# Designing a minibinder for an Aminiphilus DUF1667 protein

The target is a DUF1667 domain-containing protein from Aminiphilus.

Target sequence: MSGARLVSRLEFLCVICPNGCDLVVAVEGTSPPKVLDVTGHRCPRGVDYAVSEVECPLRSIASSVRIQCGEMPLASVRTDRPIPLNSVFGVMEELRRCVAEAPVRIGDVLLEHAAGTVCRILVTRNVERLEKGGCQKG

Starting binder sequence: MRAEKDGYILVVEFAPRFPPDKQWMVIVTNKKGPSINLRYKTEKDAEKMVYVLLKKDLKKFARQSFKPQ

A model of the two together, with the target as the first chain:
């Protein structure tokens, strides 16, 4: 420990409930980071939310995947569970490389272990196969 | 429910495969990058959250959602 303590101030929107409090959070930049103080909340859940967001942020992601031979070029997809924020980029990289063959159906699992997590990627929109044969895959 | 502001689209969707207390989603997307998926117990809570987000700086919210604290 260098004997100096770095404290930063973060401002973010609390989305734990529909009140939408604007939080101000004092954070010590340790590893993992530590919350020192929370203001702007209207209830104890805002404090818990701020701690979670600073110390162990999780995200649920919705995105799109390319569809080969589909009546539409993209299908919407989502994660089946929250994932660590630091895994989101890796998931998005896998999705950018992912091409699914039409048809796809709501609920289809396109990836079982996205970015090395236990998270599955589920299709959330039907995309039918294009009738015209110009989409043969090599 | 669907709303749009500042290049972002906000959609309320029902997701029956989640647990009963988290089946109503608010999806926030700009169609180019990853979308944010928030989950709530009731449709009314999800819709209320959309109205809250429409009053806020959506670019800042989206930036903070993907940048480590």
């Amino acid at each position: 420990m260098s004997g100096a303590r770095l404290v930063s101030r973060l401002e973010f929107l609390c989305v734990i409930c529909p009140n939408g409090c604007d939080l101000v959070v004092a954070v010590e930049g340790t590893s993992p980071p530590k919350v020192l103080d929370v203001t702007g909340h209207r209830c104890p859940r805002g404090v818990d939310y701020a701690v979670s967001e600073v110390e162990c942020p999780l995200r649920s992601i919705a995105s799109s995947v390319r569809i080969q031979c589909g009546e539409m070029p993209l299908a919407s997809v989502r994660t089946d569970r929250p994932i660590p924020l630091n895994s989101v980029f890796g998931v998005m990289e896998e999705l950018r490389r992912c091409v699914a063959e039409a048809p796809v159906r709501i609920g289809d699992v396109l990836l079982e272990h996205a970015a090395g997590t236990v998270c599955r990627i589920l299709v959330t929109r039907n995309v039918e196969r294009l009738e015209k044969g110009g989409c043969q895959k090599g | 429910m669907r709303a749009e502001k500042d290049g972002y689209i906000l959609v309320v969707e029902f997701a029956p495969r989640f647990p009963p207390d988290k089946q109503w989603m608010v999806i926030v997307t700009n169609k180019k990058g990853p979308s944010i998926n928030l989950r709530y117990k009731t449709e009314k809570d999800a819709e209320k959250m959309v109205y809250v987000l429409l009053k806020k700086d959506l670019k800042k919210f989206a930036r903070q959602s993907f940048k480590p604290q």

All structures and binding outcomes here are computational predictions, and none comes from an assay.

## Helix 2 and the target's Glu11 strand

Problem 1. Give a verdict on p.Lys60Glu in the starting binder: is predicted binding tighter, looser or the same?

Solution. Looser. Binder Lys60, in helix 2, forms a salt bridge with target Glu11. With glutamate, the complex cannot be modelled reliably, possibly because the two negative charges repel. The starting binder remains the working design, the best so far and the basis for each comparison.

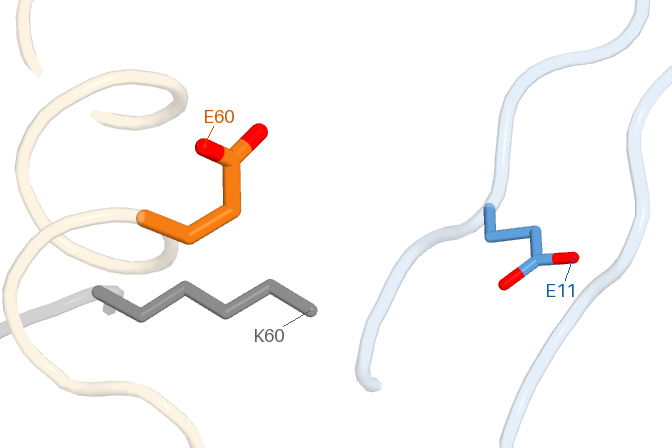
The p.Lys60Glu site near target Glu11, with the old side chain gray, the new one orange and the target blue. Only one of the repeated predictions is pictured each time, with dashes for its possible hydrogen bonds; the text counts only contacts that most of the models share.

Problem 2. If you try p.Lys60Gln, what outcome for binding do you anticipate?

Solution. Essentially no predicted change. Glutamine gives up the salt bridge and finds no lasting partner, while binder Tyr40 and Met49 gain contacts with target Cys17 and Pro18, respectively. Avoiding negative charge here seems to matter more than keeping the bridge. Lys60 stays.

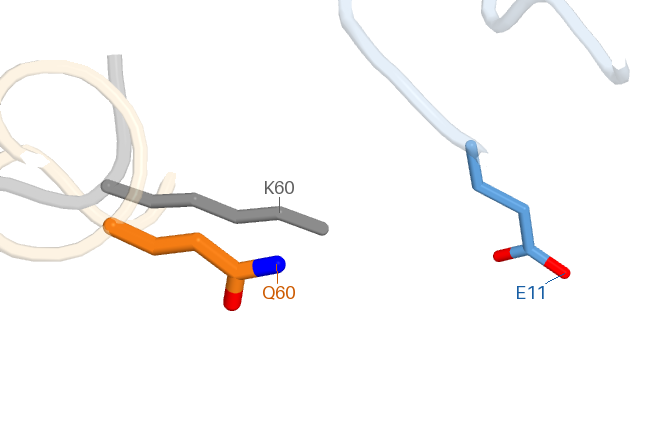
The p.Lys60Gln site with target Glu11.

Problem 3. Is p.Phe61Arg predicted to strengthen or weaken binding?

Solution. To weaken it. Binder Phe61, in helix 2, rests against target Leu13 and Val15, whereas the arginine variant has no dependable placement on the target. A charged group probably suits this nonpolar patch poorly. Phe61 stays.

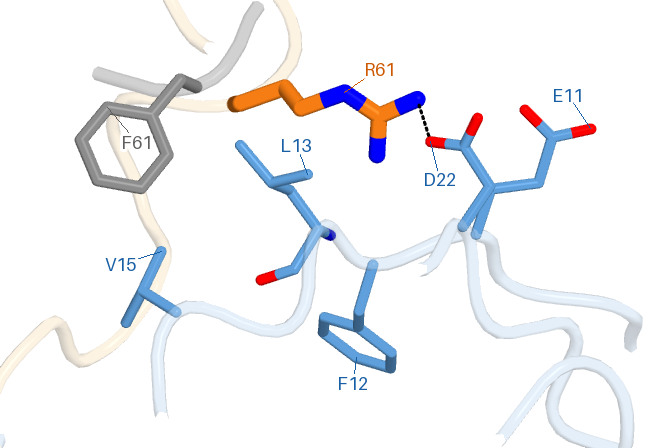
The p.Phe61Arg site with target Glu11, Phe12, Leu13, Val15 and Asp22.

## Strand 4 and the binder's helices

Problem 4. What is your verdict on p.Asn37Ile: tighter, looser or unchanged binding?

Solution. Predicted to be far tighter. In binder strand 4, both residues form a backbone hydrogen bond with target Ser60 and lie against Ser60 and Ile61. Isoleucine also reaches target Ala62 and Arg78, although binder Ser35 loses a side-chain hydrogen bond to the Ala62 backbone. The branched, nonpolar side chain likely suits the strand and covers this surface better. The working design takes Ile37.

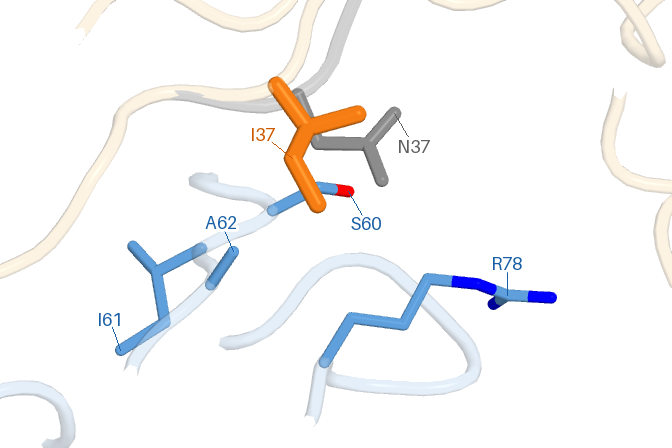
The p.Asn37Ile site with target Ser60, Ile61, Ala62 and Arg78.

Problem 5. What would you anticipate for binding with p.Pro34Arg + p.Asp45Gly?

Solution. A predicted decline. Binder Pro34, in strand 4, contacts target Ile61 and Met92, while arginine only grazes Val88. In helix 1, glycine loses most of binder Asp45's contact with target Pro18. Charge beside a nonpolar patch or a more flexible helix could be responsible, but the trial cannot separate them. Neither mutation is kept.

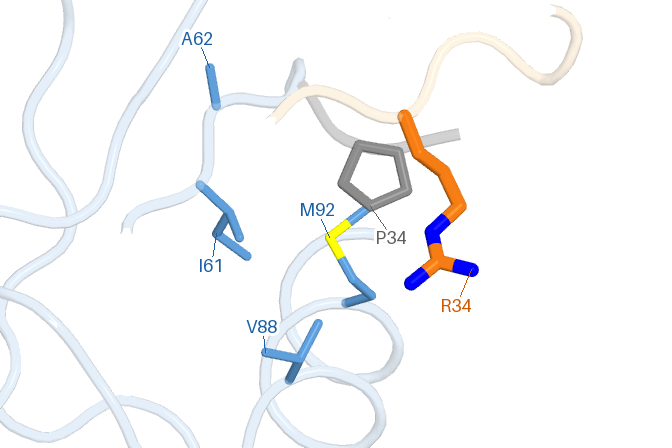
The p.Pro34Arg site with target Ile61, Ala62, Val88 and Met92.

Problem 6. Is p.Ser65Ile expected to strengthen or weaken binding?

Solution. To strengthen it. This helix 2 position keeps its backbone hydrogen bond to target Arg59, and binder Phe61 gains contact with target Leu13. Isoleucine adds no contact of its own, so any explanation, such as better seating of the helix, is tentative. Ile65 is carried forward.

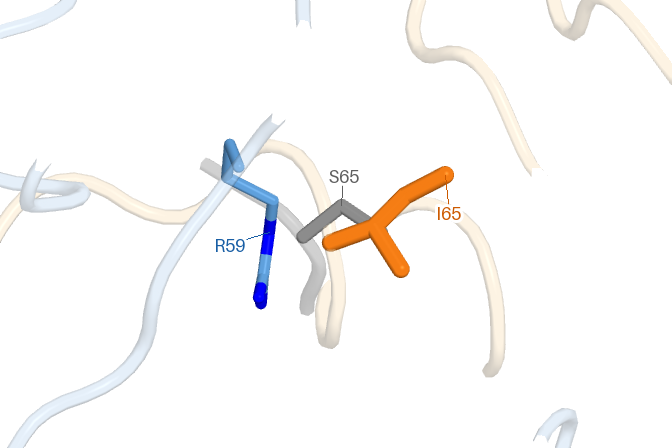
The p.Ser65Ile site with target Arg59.

Problem 7. Judge p.Met49Tyr: tighter, looser or the same binding?

Solution. About the same, as modelled. Binder Met49, in helix 1, touches target Val15. Tyrosine spreads across target Cys14, Val15, Pro18 and Gly20 and hydrogen-bonds to the Cys14 backbone. These added contacts bring no clear benefit, and Met49 stays.

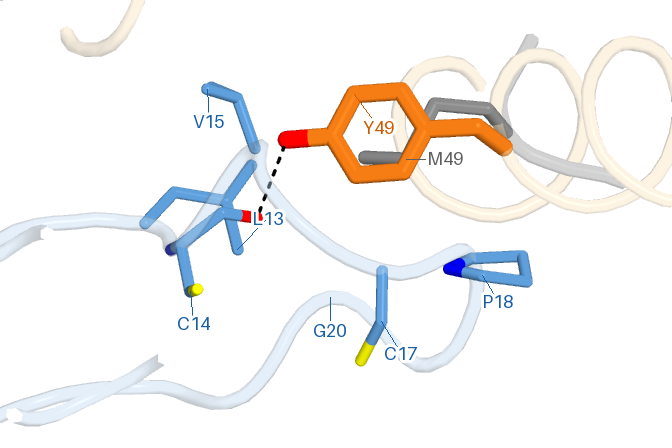
The p.Met49Tyr site with target Leu13, Cys14, Val15, Cys17, Pro18 and Gly20.

Problem 8. If you try p.Gln64Lys, how do you expect binding to respond?

Solution. A decline is predicted. Binder Gln64, in helix 2, lies against target Phe12 and hydrogen-bonds to target Tyr49 and the Leu13 backbone. Lysine trades these for a bond to the target's Glu11 backbone, keeping the backbone bond to Arg59. Glutamine's amide both donates and accepts hydrogen bonds, which may explain its advantage. Gln64 stays.

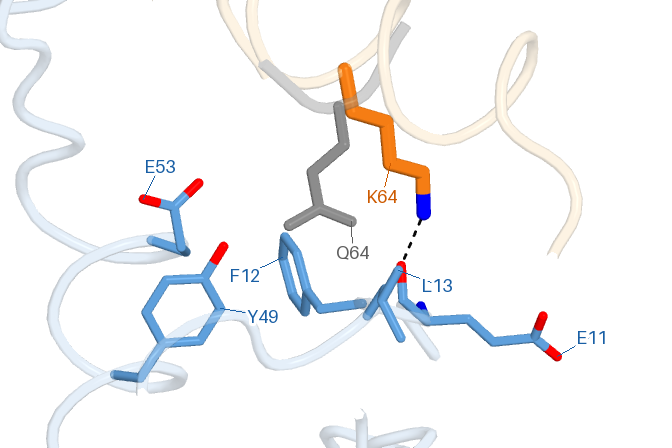
The p.Gln64Lys site with target Glu11, Phe12, Leu13, Tyr49 and Glu53.

Problem 9. Is p.Pro34Leu predicted to strengthen or weaken binding?

Solution. To strengthen it. Leucine keeps proline's contacts with target Ile61 and Met92 and adds Val88. Nearby, binder Gly33 gains a backbone hydrogen bond to target Ser63, while binder Ile37 loses touch with Ile61. A longer nonpolar side chain plausibly fills this patch better than proline or the charged arginine tried earlier. Leu34 joins the working design.

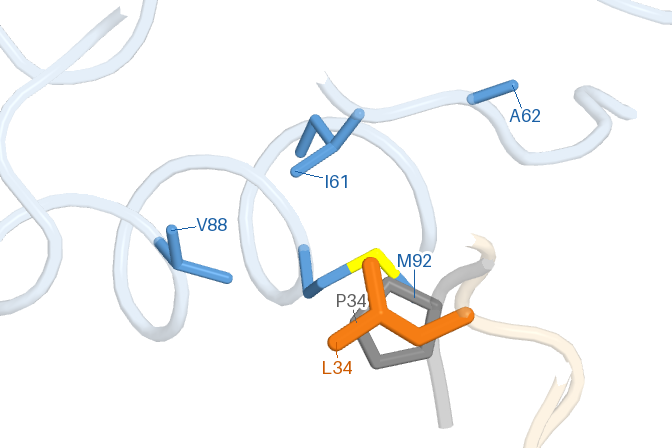
The p.Pro34Leu site with target Ile61, Ala62, Val88 and Met92.

## The tail, helix 1 and strand 4

Problem 10. Give a verdict on p.Pro68Gly: tighter, looser or the same?

Solution. Predicted binding is about the same. Neither residue holds a lasting target contact from this position in the binder's tail, which may explain the tolerance despite some shifting contacts elsewhere. Pro68 stays.

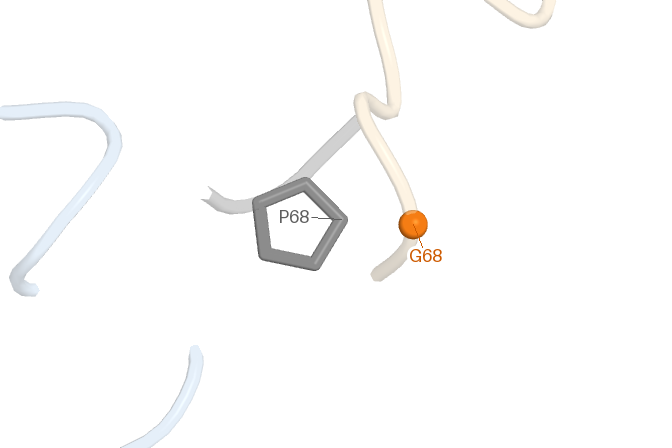
The p.Pro68Gly site, with the old binder laid onto the new pose and no target residue near enough to draw.

Problem 11. What binding outcome do you anticipate from p.Asp45Glu + p.Leu53Ile?

Solution. A predicted decline. Both sit in binder helix 1. Glutamate retains aspartate's contact with target Pro18. Leucine brushes target Leu13 and Val15, and isoleucine only Leu13. Isoleucine's branching near the backbone may suit the helix less, but these small contact changes do not settle the cause. Both mutations are dropped.

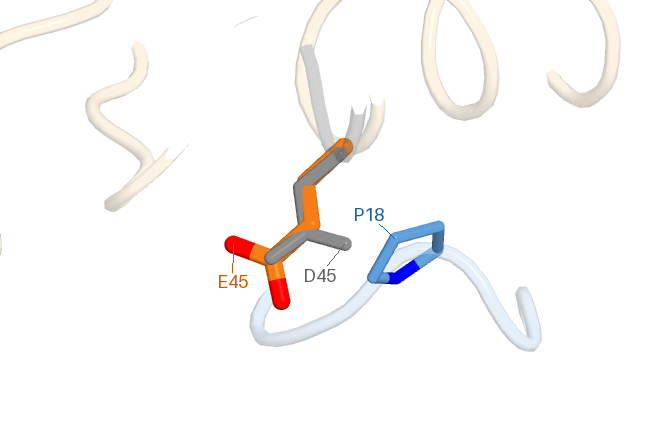
The p.Asp45Glu site with target Pro18.

Problem 12. Is p.Arg39Asp + p.Lys67Pro predicted to strengthen or weaken binding?

Solution. To strengthen it. In strand 4, binder Arg39 has no stable target partner, whereas aspartate forms a salt bridge with target Arg78. In the tail, binder Lys67 only skims target Leu85, whereas proline nestles against Leu85, Val88 and Phe89. Charge pairing and nonpolar burial could each help, though neither is tested alone. Both mutations are kept.

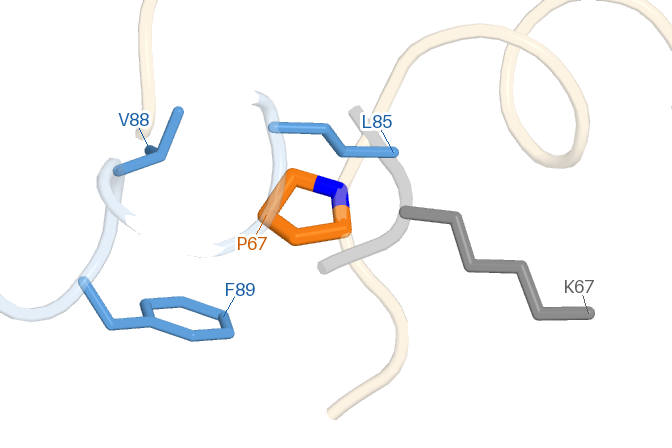
The p.Lys67Pro site with target Leu85, Val88 and Phe89.

Problem 13. Does p.Gln69Arg make binding tighter, looser or the same?

Solution. About the same in the prediction. The binder's terminal residue makes only glancing contact with target Phe89 either way, and the added charge finds no partner. Gln69 stays.

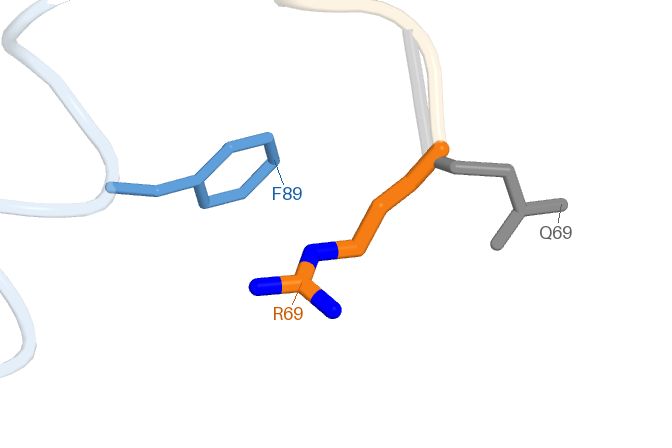
The p.Gln69Arg site with target Phe89.

Problem 14. If you try p.Gln69Glu, what do you anticipate for binding?

Solution. Essentially no predicted change. Glutamate likewise just grazes target Phe89. Elsewhere, binder Phe18 loses its contacts and binder Arg17 approaches the like-charged target Arg78, without an evident net cost. The terminus appears to tolerate either charge, and Gln69 stays.

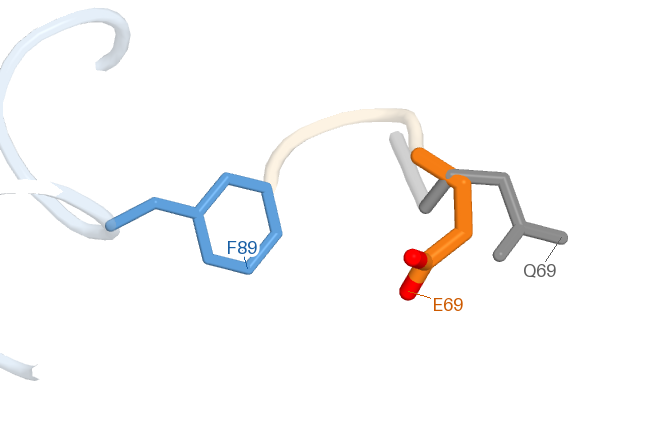
The p.Gln69Glu site with target Phe89.

## The loop facing target Arg78 and the paired strands

Problem 15. Is p.Phe18Met expected to strengthen or weaken binding?

Solution. To strengthen it. Binder Phe18, in a loop, meets target Arg78, Asp80 and Leu122. Methionine keeps Arg78 and Asp80, while binder Arg17 gains contact with target Gly107. A flexible side chain may let the loop settle better, though the contacts alone leave the gain unexplained. Met18 enters the working design.

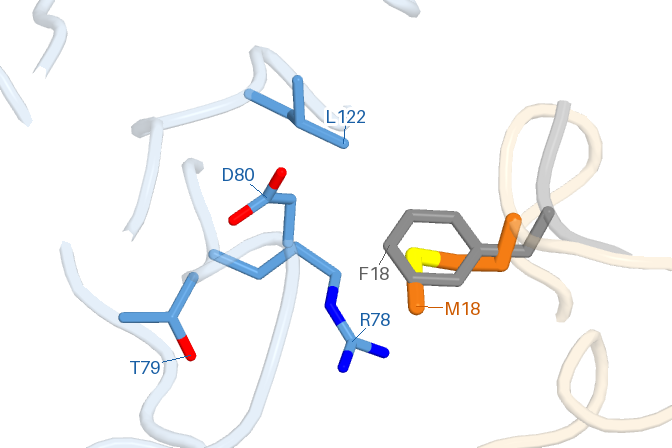
The p.Phe18Met site with target Arg78, Thr79, Asp80 and Leu122.

Problem 16. What is your verdict on p.Leu38Phe: tighter, looser or the same?

Solution. Computed binding is about the same. Both side chains reach from binder strand 4 to target Val15. The larger ring finds no additional partner, suggesting that leucine supplies enough nonpolar surface. Leu38 stays.

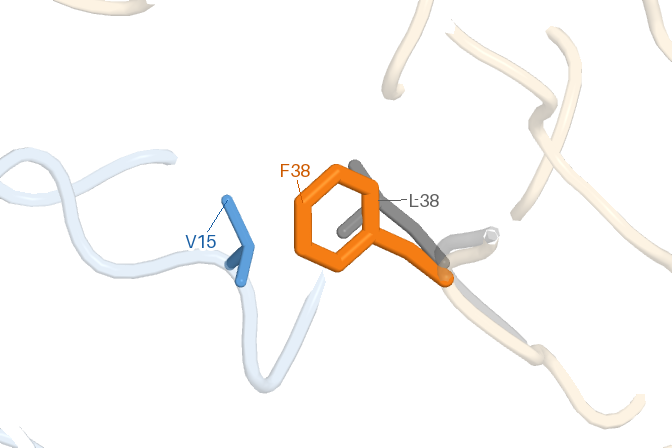
The p.Leu38Phe site with target Val15.

Problem 17. What would you anticipate for binding with p.Met18Glu + p.Pro67Thr?

Solution. A predicted decline. Binder Glu18 gains a salt bridge with target Arg78 but loses methionine's contact with Asp80, and binder Pro16, Arg17 and Met25 also shed contacts. Threonine keeps only a light touch on target Leu85, giving up Val88 and Phe89. Lost packing at either site may outweigh the new bridge. Neither mutation is kept.

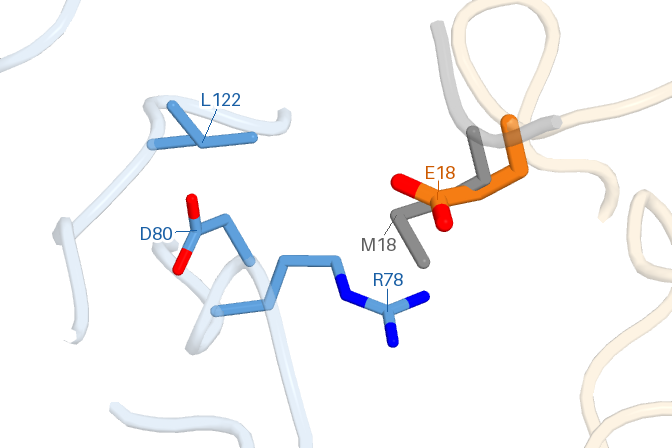
The p.Met18Glu site with target Arg78, Asp80 and Leu122.

Problem 18. Is p.Ser35Tyr predicted to strengthen or weaken binding?

Solution. Neither; predicted binding stays about the same. In strand 4, both residues touch target Ala62 and pair with it backbone to backbone, although binder Leu34 loses contact with target Val88. The backbone bond probably matters more here than side-chain size. Ser35 stays.

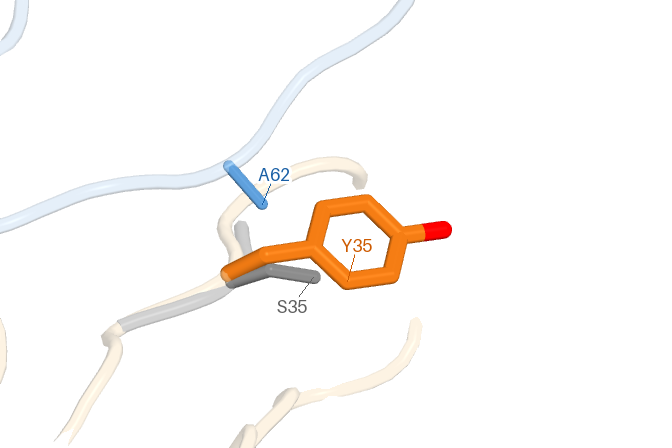
The p.Ser35Tyr site with target Ala62.

## The whole interface

The best design of the series is the one from trial 15, carrying p.Phe18Met + p.Pro34Leu + p.Asn37Ile + p.Arg39Asp + p.Ser65Ile + p.Lys67Pro. It is predicted to bind far better than the starting binder, with a confidently modelled interface.

Final binder sequence: MRAEKDGYILVVEFAPRMPPDKQWMVIVTNKKGLSIILDYKTEKDAEKMVYVLLKKDLKKFARQIFPPQ

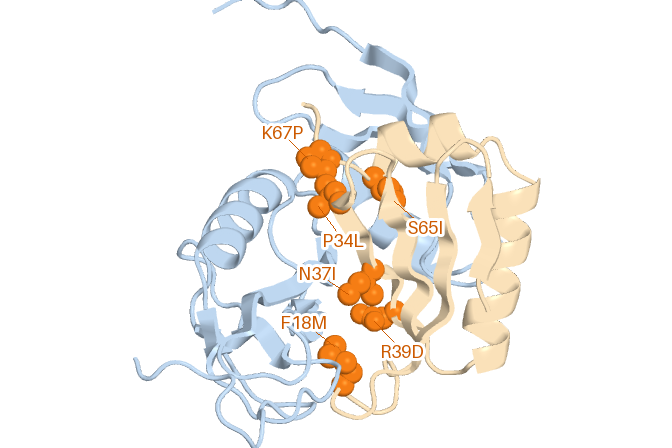
The final complex, with the target pale blue, the binder pale orange and side chains that differ from the start as orange spheres.

The predictions favor a binder whose strand 4 pairs with the backbone of target Ser60 and Ala62. Nonpolar side chains reinforce that pairing: isoleucine at binder position 37 gives the largest gain, and leucine at 34 reaches target Val88 and Met92. Binder Asp39, facing target Arg78, and binder Pro67, against target Leu85, Val88 and Phe89, are favored as a pair. Binder Met18 and Ile65 also help, for less certain reasons.

Along the target's stretch from Glu11 to Val15, the predictions favor a nonpolar ring at binder position 61, glutamine's amide at 64, and lysine or neutral glutamine at 60. They argue against glutamate at 60, arginine at 61 and lysine at 64, and against the binder combinations Arg34 with Gly45, Glu45 with Ile53, and Glu18 with Thr67. Aromatic rings at binder positions 35, 38 and 49, like the mutations tried at 68 and 69, are tolerated but offer no clear gain in predicted binding.